# Redesigning a nanobody against an ABC transporter subunit

The target was the periplasmic subunit of an ABC-type transporter from Syntrophaceticus schinkii, possibly just one domain of it.

Target sequence: MIIKIASTSIPSGYEESEEAMKKKRSEIMSRPTWGKIDAVKSGKVYMLSSDIYTSPRAVVGIAYMAKWLHPELFQDVDPEAINKEFLEKFHGLELKGVWAYP

Starting nanobody: QVQLVESGGGVVQPGRSLRLSCAASGSTDDIFLEGWYRQAPGKQRELVASIFVRLGYTNYADSVKGRFTISRDNSKNTMYLQMNSLKPEDTAVYYCYAYLVYLDSEGYLVFPLYWGQGTQVTVSS

Computed backbone of the complex, before any changes:
Amino acid sequence: MIIKIASTSIPSGYEESEEAMKKKRSEIMSRPTWGKIDAVKSGKVYMLSSDIYTSPRAVVGIAYMAKWLHPELFQDVDPEAINKEFLEKFHGLELKGVWAYP
Amino acid sequence: QVQLVESGGGVVQPGRSLRLSCAASGSTDDIFLEGWYRQAPGKQRELVASIFVRLGYTNYADSVKGRFTISRDNSKNTMYLQMNSLKPEDTAVYYCYAYLVYLDSEGYLVFPLYWGQGTQVTVSS
Repeated sequence: MIIKIASTSIPSGYEESEEAMKKKRSEIMSRPTWGKIDAVKSGKVYMLSSDIYTSPRAVVGIAYMAKWLHPELFQDVDPEAINKEFLEKFHGLELKGVWAYP
Repeated sequence: QVQLVESGGGVVQPGRSLRLSCAASGSTDDIFLEGWYRQAPGKQRELVASIFVRLGYTNYADSVKGRFTISRDNSKNTMYLQMNSLKPEDTAVYYCYAYLVYLDSEGYLVFPLYWGQGTQVTVSS
């Protein structure tokens, strides 16, 4: 499994669309030397916003990582729903933007 | 670099309880997810339970829900598996595991996986 943190060169978060994450993931998936990597062959390549990887929102990023690592154990965990609750209750915002891809 | 040491395995009769411990040492601040696997003779390893170290969220395989409880004492870096109402089907070698997480210099997350040596649990009538 490959997880790339979207930081300064890969815009993400509340005001962003998924375009930058999608573009970076496509670039990773098409690298000539990476085509033999099991994660690339199986499509287990994910993008994660730095905004939910570091405190105070790290709980959302942790939920995404656990779901990706152990989907069978964490079937009842919905990282998008956790993020939605966080945005609504602590910031007064509706769920918007890109936080993980796909 | 983490070392995991299991203890608490043994031989018990059906319906009895055991408590497994997994003590972690080394770079324990980087541990994000811990849990237990088990492997019965001639079978593949199966996930039993997992715990998020910082959040305390727990998840269980269907075969152990309601009988087993995972917990962690973060001050001692020790994880526990309380196994109640043991059945012969629970007979296995139980392994603790830990996923660490860190960010490499190129912005990729790396998830090193560490295993304990295992502890035998035998439930015999």

The site on the target combined an N-terminal strand (Met1 to Ile5), a largely hydrophobic helical surface (Val59 to Leu73) and neighbouring loops. Numbering runs sequentially along each chain, without an antibody scheme.

All structures and outcomes here were computed, not measured. Each mutant was compared with the parent, the best design up to that point.

## Leu33Ser + Ser50Phe + Asn59Met + Tyr108His

For this mutant, binding to the target probably deteriorated. In the parent, Leu33, Ser50 and Asn59 lay around target Phe74, with Asn59 hydrogen-bonded to the backbone of target Leu73. Tyr108 rested against target Ile2, Lys4 and Trp34 and hydrogen-bonded to Arg31. The mutant could not be placed reliably, and no single replacement could be blamed.

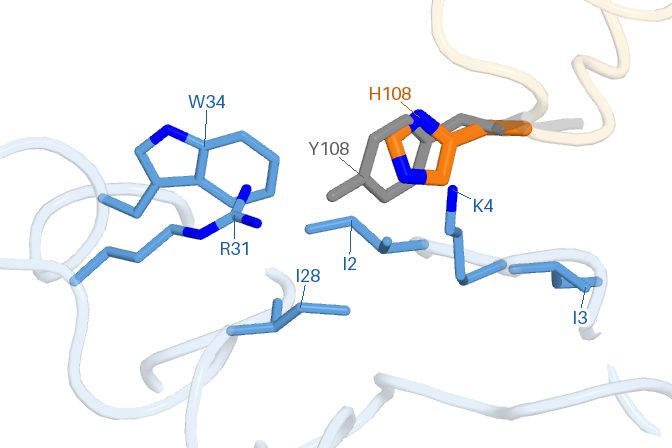
Tyr108His laid onto the parent's pose near target Ile2, Lys4, Arg31 and Trp34, with the old side chain gray, the new one orange and target residues blue. Each close-up shows one of several predicted models, with close polar atoms joined by dashes; the description keeps to bonds found in a majority of the models.

## Phe111Glu

The Phe111Glu mutant showed poorer predicted binding. This CDR3 ring had sat among target Met1, Ile3, Met65 and Leu69. The mutant's pose was uncertain, but burying a carboxylate among such nonpolar side chains would presumably be costly.

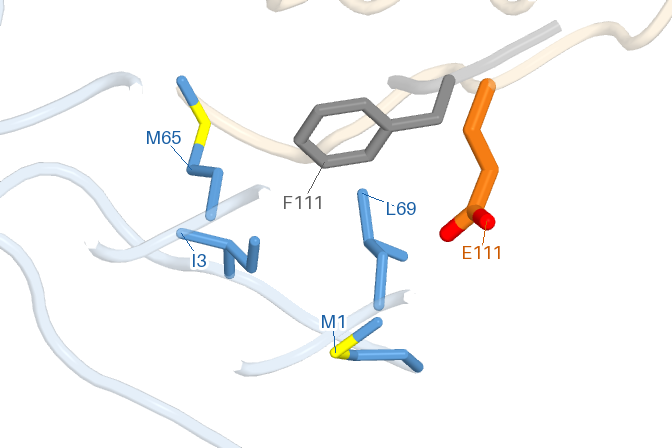
Phe111Glu with target Met1, Ile3, Met65 and Leu69.

## Tyr99Ala

The computed outcome of Tyr99Ala was a loss of binding. Tyr99, in CDR3, had leaned on target Leu69 and His70. No dependable pose emerged, and alanine was probably too short to reach either.

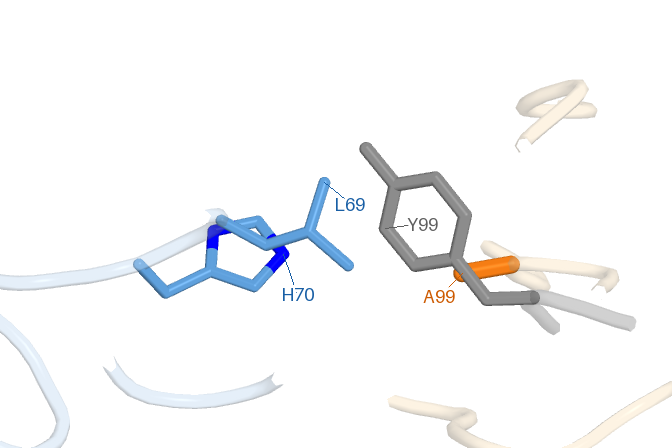
Tyr99Ala with target Leu69 and His70.

## Leu103Phe

With Leu103Phe, predicted binding weakened. The CDR3 leucine had touched target Ile5. The mutant's placement was unresolved, but since phenylalanine is also hydrophobic, its rigid bulk was the likelier problem.

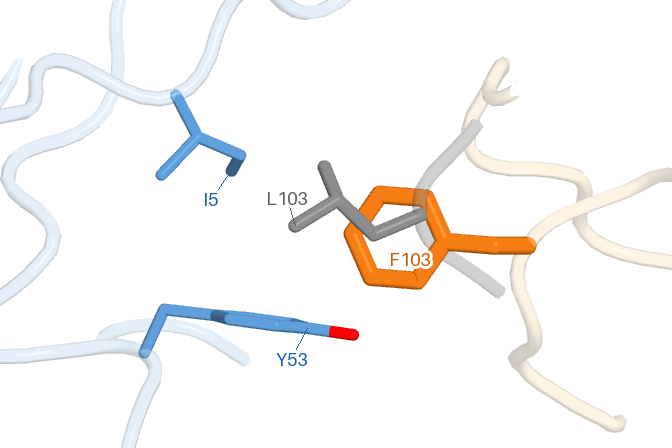
Leu103Phe with target Ile5 and Tyr53.

## Phe52Asp

The Phe52Asp mutant was expected to bind less well. In CDR2, Phe52 had covered target Ile62, Ala66 and Phe74. No trustworthy pose resulted, plausibly because this oily patch offered a charge nothing in exchange for its lost water.

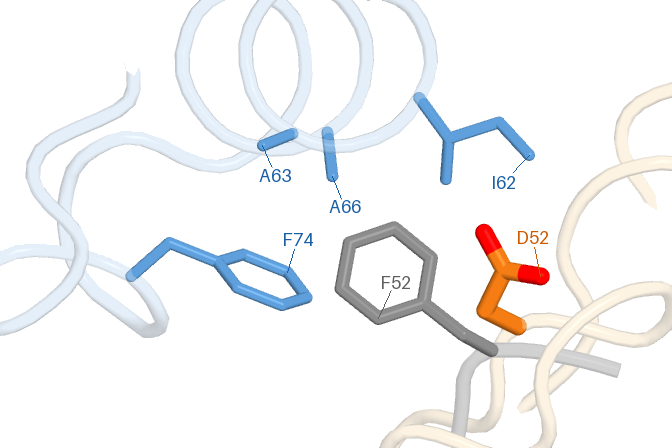
Phe52Asp with target Ile62, Ala66 and Phe74.

## Leu103Met

Leu103Met brought a predicted gain in binding and was carried forward. Methionine touched target Ile5, just as leucine had, so the contacts did not explain the gain. A flexible, unbranched chain may have fitted better than either leucine or phenylalanine.

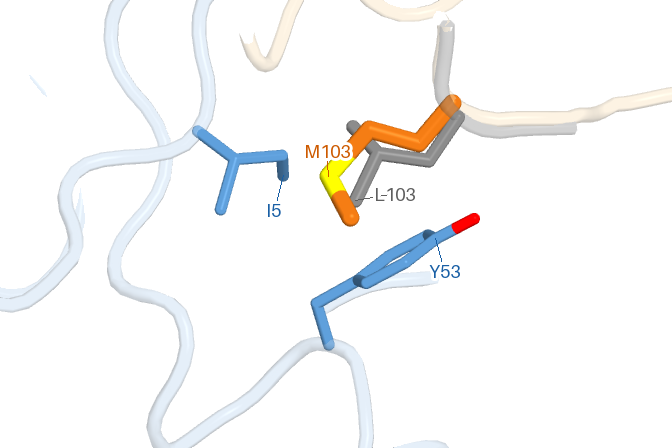
Leu103Met with target Ile5 and Tyr53.

## Gly107Asn + Tyr108Lys

For this pair, modelled binding deteriorated sharply. Binder Gly107 had made a backbone hydrogen bond with target Ile5, while Tyr108 had engaged target Ile2, Lys4, Ile28, Trp34 and Arg31. The mutant had no reliable pose. Lysine may have been repelled by target Lys4 and Arg31, though the two replacements could not be separated.

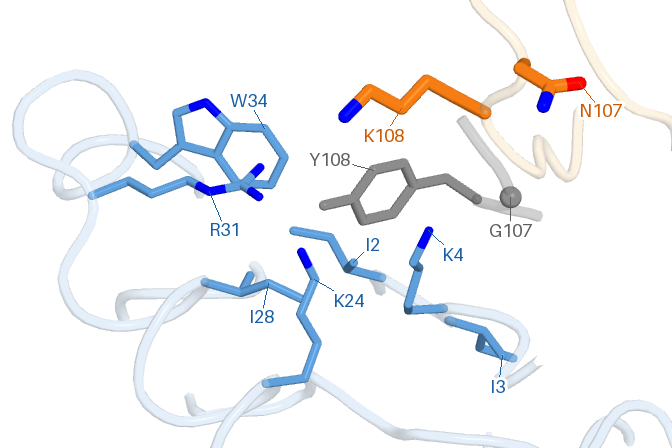
Gly107Asn + Tyr108Lys laid onto the parent's pose near target Ile2, Lys4, Arg31 and Trp34.

## Tyr108Val + Leu109Val

This mutant showed far poorer predicted binding. Next to Tyr108, binder Leu109 had paired its backbone with target Ile3 and nestled among Ile3, Ile5, Tyr53 and Met65. The new pose was doubtful. Valines suit strands, but here they probably lacked reach at one or both positions.

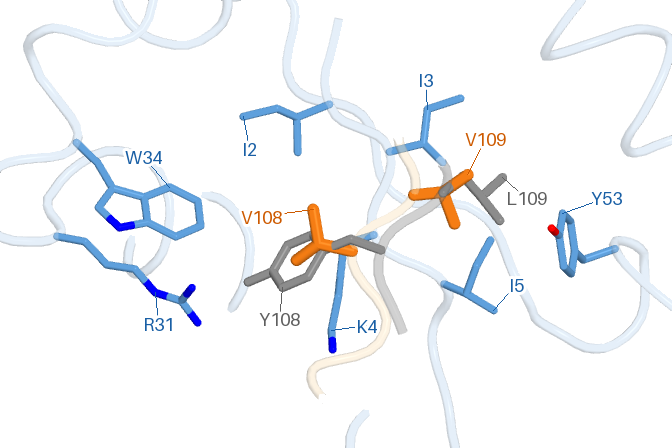
Tyr108Val + Leu109Val with target Ile3, Ile5, Trp34 and Tyr53.

## Asn59Asp

The predicted outcome of Asn59Asp was no real change, so the parent stayed. In CDR2, asparagine had touched target Leu73 and Phe74, whereas aspartate kept only Phe74. Binder Leu55 also left target Ile62. Apparently these contacts mattered little.

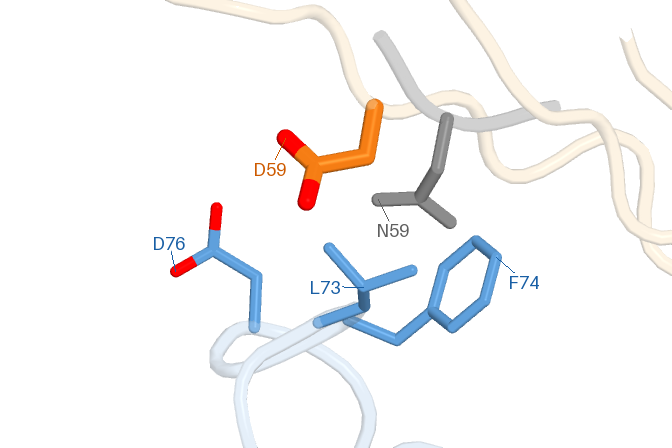
Asn59Asp with target Leu73, Phe74 and Asp76.

## Gly107Tyr

With Gly107Tyr, binding probably improved, and this mutant became the parent. The backbone bond to target Ile5 survived, and the ring added contacts with target Lys4 and Ser7. Binder Phe32 also gained target Ile62, Met65 and Ala66, so the benefit may have extended beyond the ring itself.

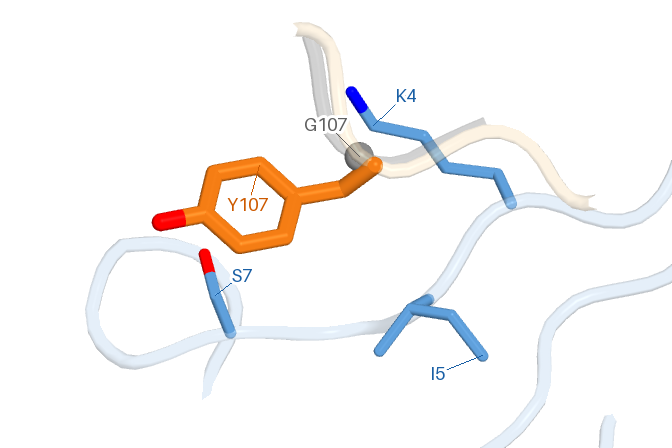
Gly107Tyr with target Lys4, Ile5 and Ser7.

## Phe52Leu

The Phe52Leu mutant showed better predicted binding and was kept. Leucine met the same target residues, Ile62, Ala66 and Phe74, leaving the gain unexplained by contacts alone. Taken with the aspartate result, this suggested a need for hydrophobicity rather than a ring.

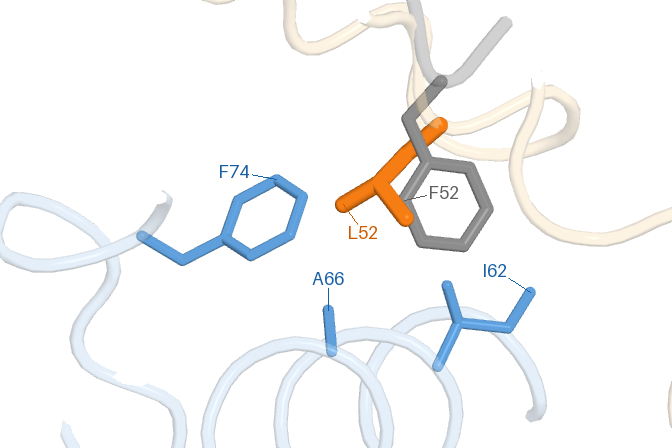
Phe52Leu with target Ile62, Ala66 and Phe74.

## Tyr107Asp

Tyr107Asp made no real difference to computed binding and was not retained. Aspartate preserved the backbone bond to target Ile5 and the contact with Lys4, while hydrogen-bonding to Ser7. That polar interaction perhaps offset the lost ring.

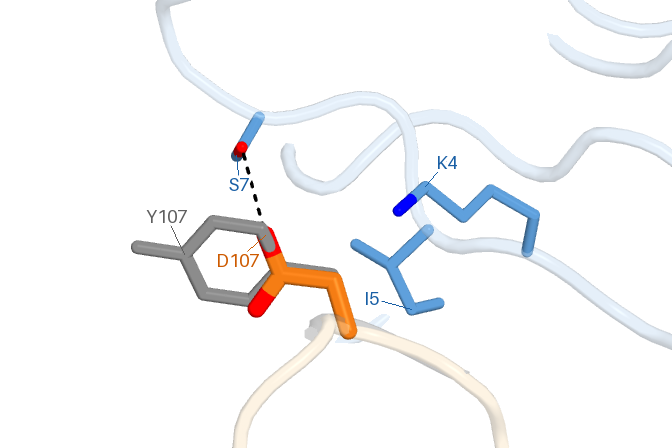
Tyr107Asp with target Lys4, Ile5 and Ser7.

## Leu52Ile + Tyr107Lys

For this mutant, binding probably persisted unchanged, and the parent stood. Binder Ile52 kept target Ala66 and Phe74 but lost Ile62. Binder Lys107 lost target Lys4 but still touched Ser7 and held the backbone bond to Ile5. Position 107 seemed to tolerate either charge.

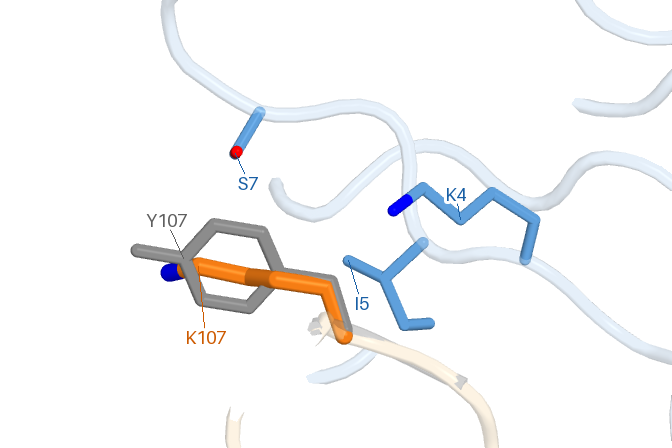
Tyr107Lys with target Lys4, Ile5 and Ser7.

## Leu33Ile + Arg54Ile + Leu55Asn + Tyr107Ser

This mutant showed weaker modelled binding. Binder residue 33 shifted from target Phe74 to Ala66 and His70, and residue 54 stayed on Ile62. Binder Asn55 gave up leucine's hold on target Val59, Ile62 and Ala63, Ser107 kept only its backbone bond, and Leu52 left target Phe74. These losses may have outweighed gains elsewhere, including a hydrogen bond from binder Tyr97 to target His70, but no replacement was isolated.

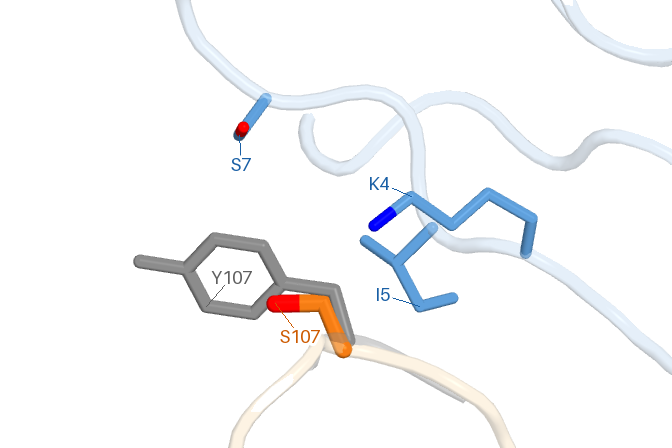
Tyr107Ser with target Lys4, Ile5 and Ser7.

## Tyr99Gln + Tyr107Asp

The outcome of this pair was a predicted gain in binding, and both were carried forward. Binder residue 99 traded contact with target Leu69 for a hydrogen bond to His70, while Asp107 again bonded to target Ile5 and Ser7. Because Tyr107Asp alone had been neutral in the same parent, glutamine was the likelier source of the gain. Unlike alanine, it offered both reach and a polar tip.

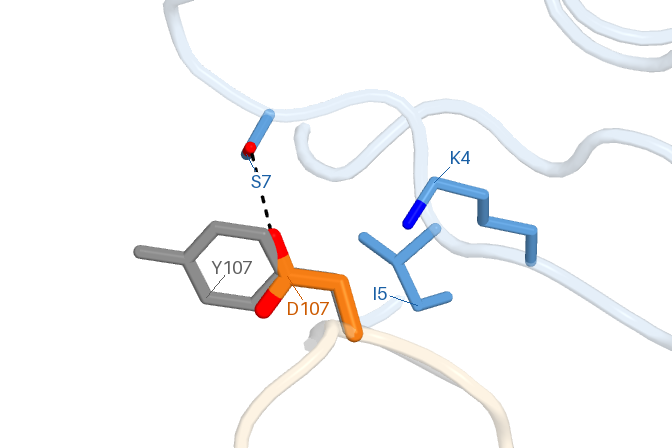
Tyr107Asp with target Lys4, Ile5 and Ser7.

## Leu33Lys

For Leu33Lys, binding probably deteriorated. This CDR1 position touched target His70 both before and after, so the contacts gave no explanation. Partly burying a charge may have been the cost.

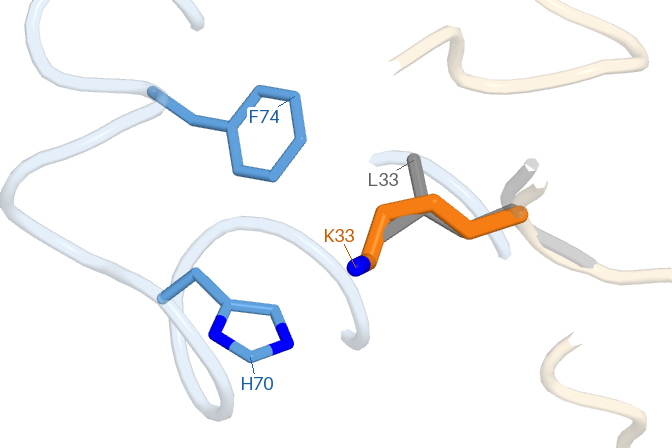
Leu33Lys with target His70 and Phe74.

## Leu109Asp

The Leu109Asp mutant showed much poorer predicted binding. Leucine had filled the space among target Ile3, Ile5, Tyr53 and Met65. No credible pose was found, consistent with a hydrophobic pocket rejecting a short, charged side chain.

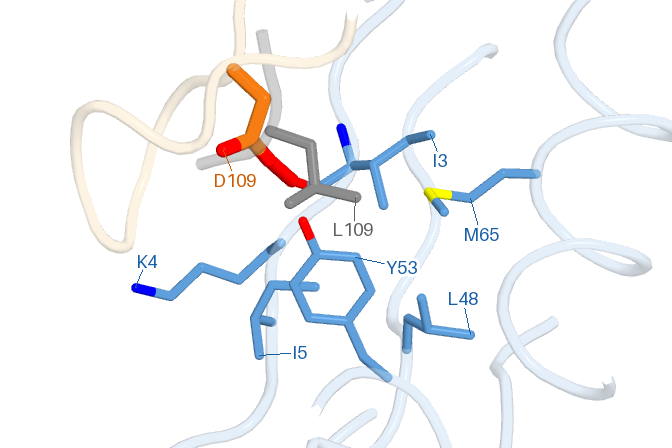
Leu109Asp with target Ile3, Ile5, Tyr53 and Met65.

## Tyr108Arg

The computed outcome of Tyr108Arg was a large loss of binding. Arginine kept target Ile2 and Lys4 and touched Trp34, but the hydrogen bond to Arg31 vanished, and binder Leu55 left target Val59. Charge repulsion was plausible. Since the histidine and valine mutants had also fared poorly, albeit alongside other replacements, tyrosine's ring and hydroxyl may both have mattered.

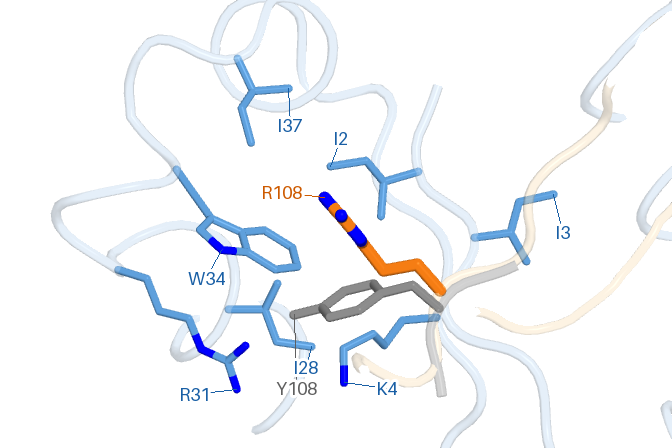
Tyr108Arg with target Ile2, Lys4, Arg31 and Trp34.

## Phe32Asp + Leu55Thr + Glu106Arg + Val110His

For this mutant, predicted binding improved, and all four replacements were kept. Binder Phe32 had covered target Ile62, Met65, Ala66 and Leu69, whereas Asp32 only grazed Ile62. Binder Thr55 kept target Ile62 but lost Val59, Arg106 preserved a backbone hydrogen bond to target Lys4, and position 110 still made no lasting contact. Binder Asp107 and Phe111 gained contact with target Ile5 and Met1, respectively. The contacts did not readily explain the improvement, and no one replacement could be credited.

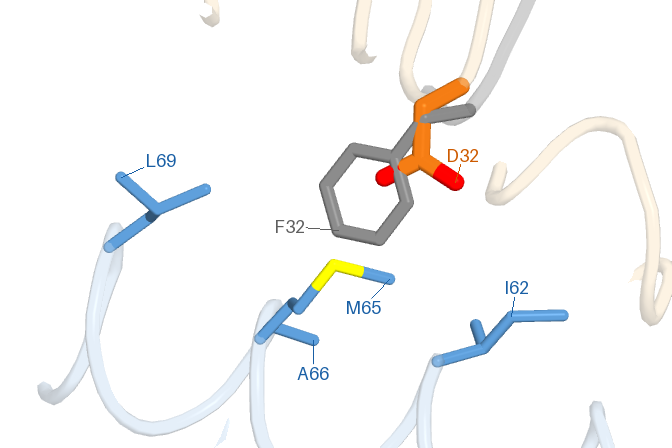
Phe32Asp with target Ile62, Met65, Ala66 and Leu69.

## The final design

That last mutant was the best overall, with a confidently modelled interface and far better predicted binding than the start. It carried Phe32Asp + Phe52Leu + Leu55Thr + Tyr99Gln + Leu103Met + Glu106Arg + Gly107Asp + Val110His.

Final sequence: QVQLVESGGGVVQPGRSLRLSCAASGSTDDIDLEGWYRQAPGKQRELVASILVRTGYTNYADSVKGRFTISRDNSKNTMYLQMNSLKPEDTAVYYCYAQLVYMDSRDYLHFPLYWGQGTQVTVSS

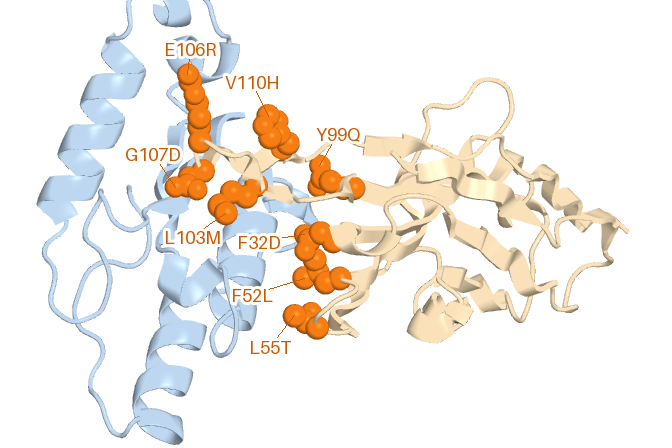
The final complex, with the target pale blue, the binder pale orange and side chains that differ from the start as orange spheres.

## What this target wants from a binder

The predictions favored a CDR3 that paired with the target's N-terminal strand through the backbones of binder residues 106, 107 and 109. Tyr108 bonded to target Arg31 on one side, while hydrophobic Leu109 and Phe111 gathered around target Ile3 on the other. Flexible methionine was preferred at binder position 103. Position 107 was permissive, accepting tyrosine, aspartate or lysine that reached target Ser7.

On the helical surface, the models favored an aliphatic residue at binder position 52, leucine over lysine at 33, and glutamine at 99 to hydrogen-bond with target His70. They argued against acidic residues at binder positions 52, 109 and 111, positive charge at 108, phenylalanine at 103 and alanine at 99.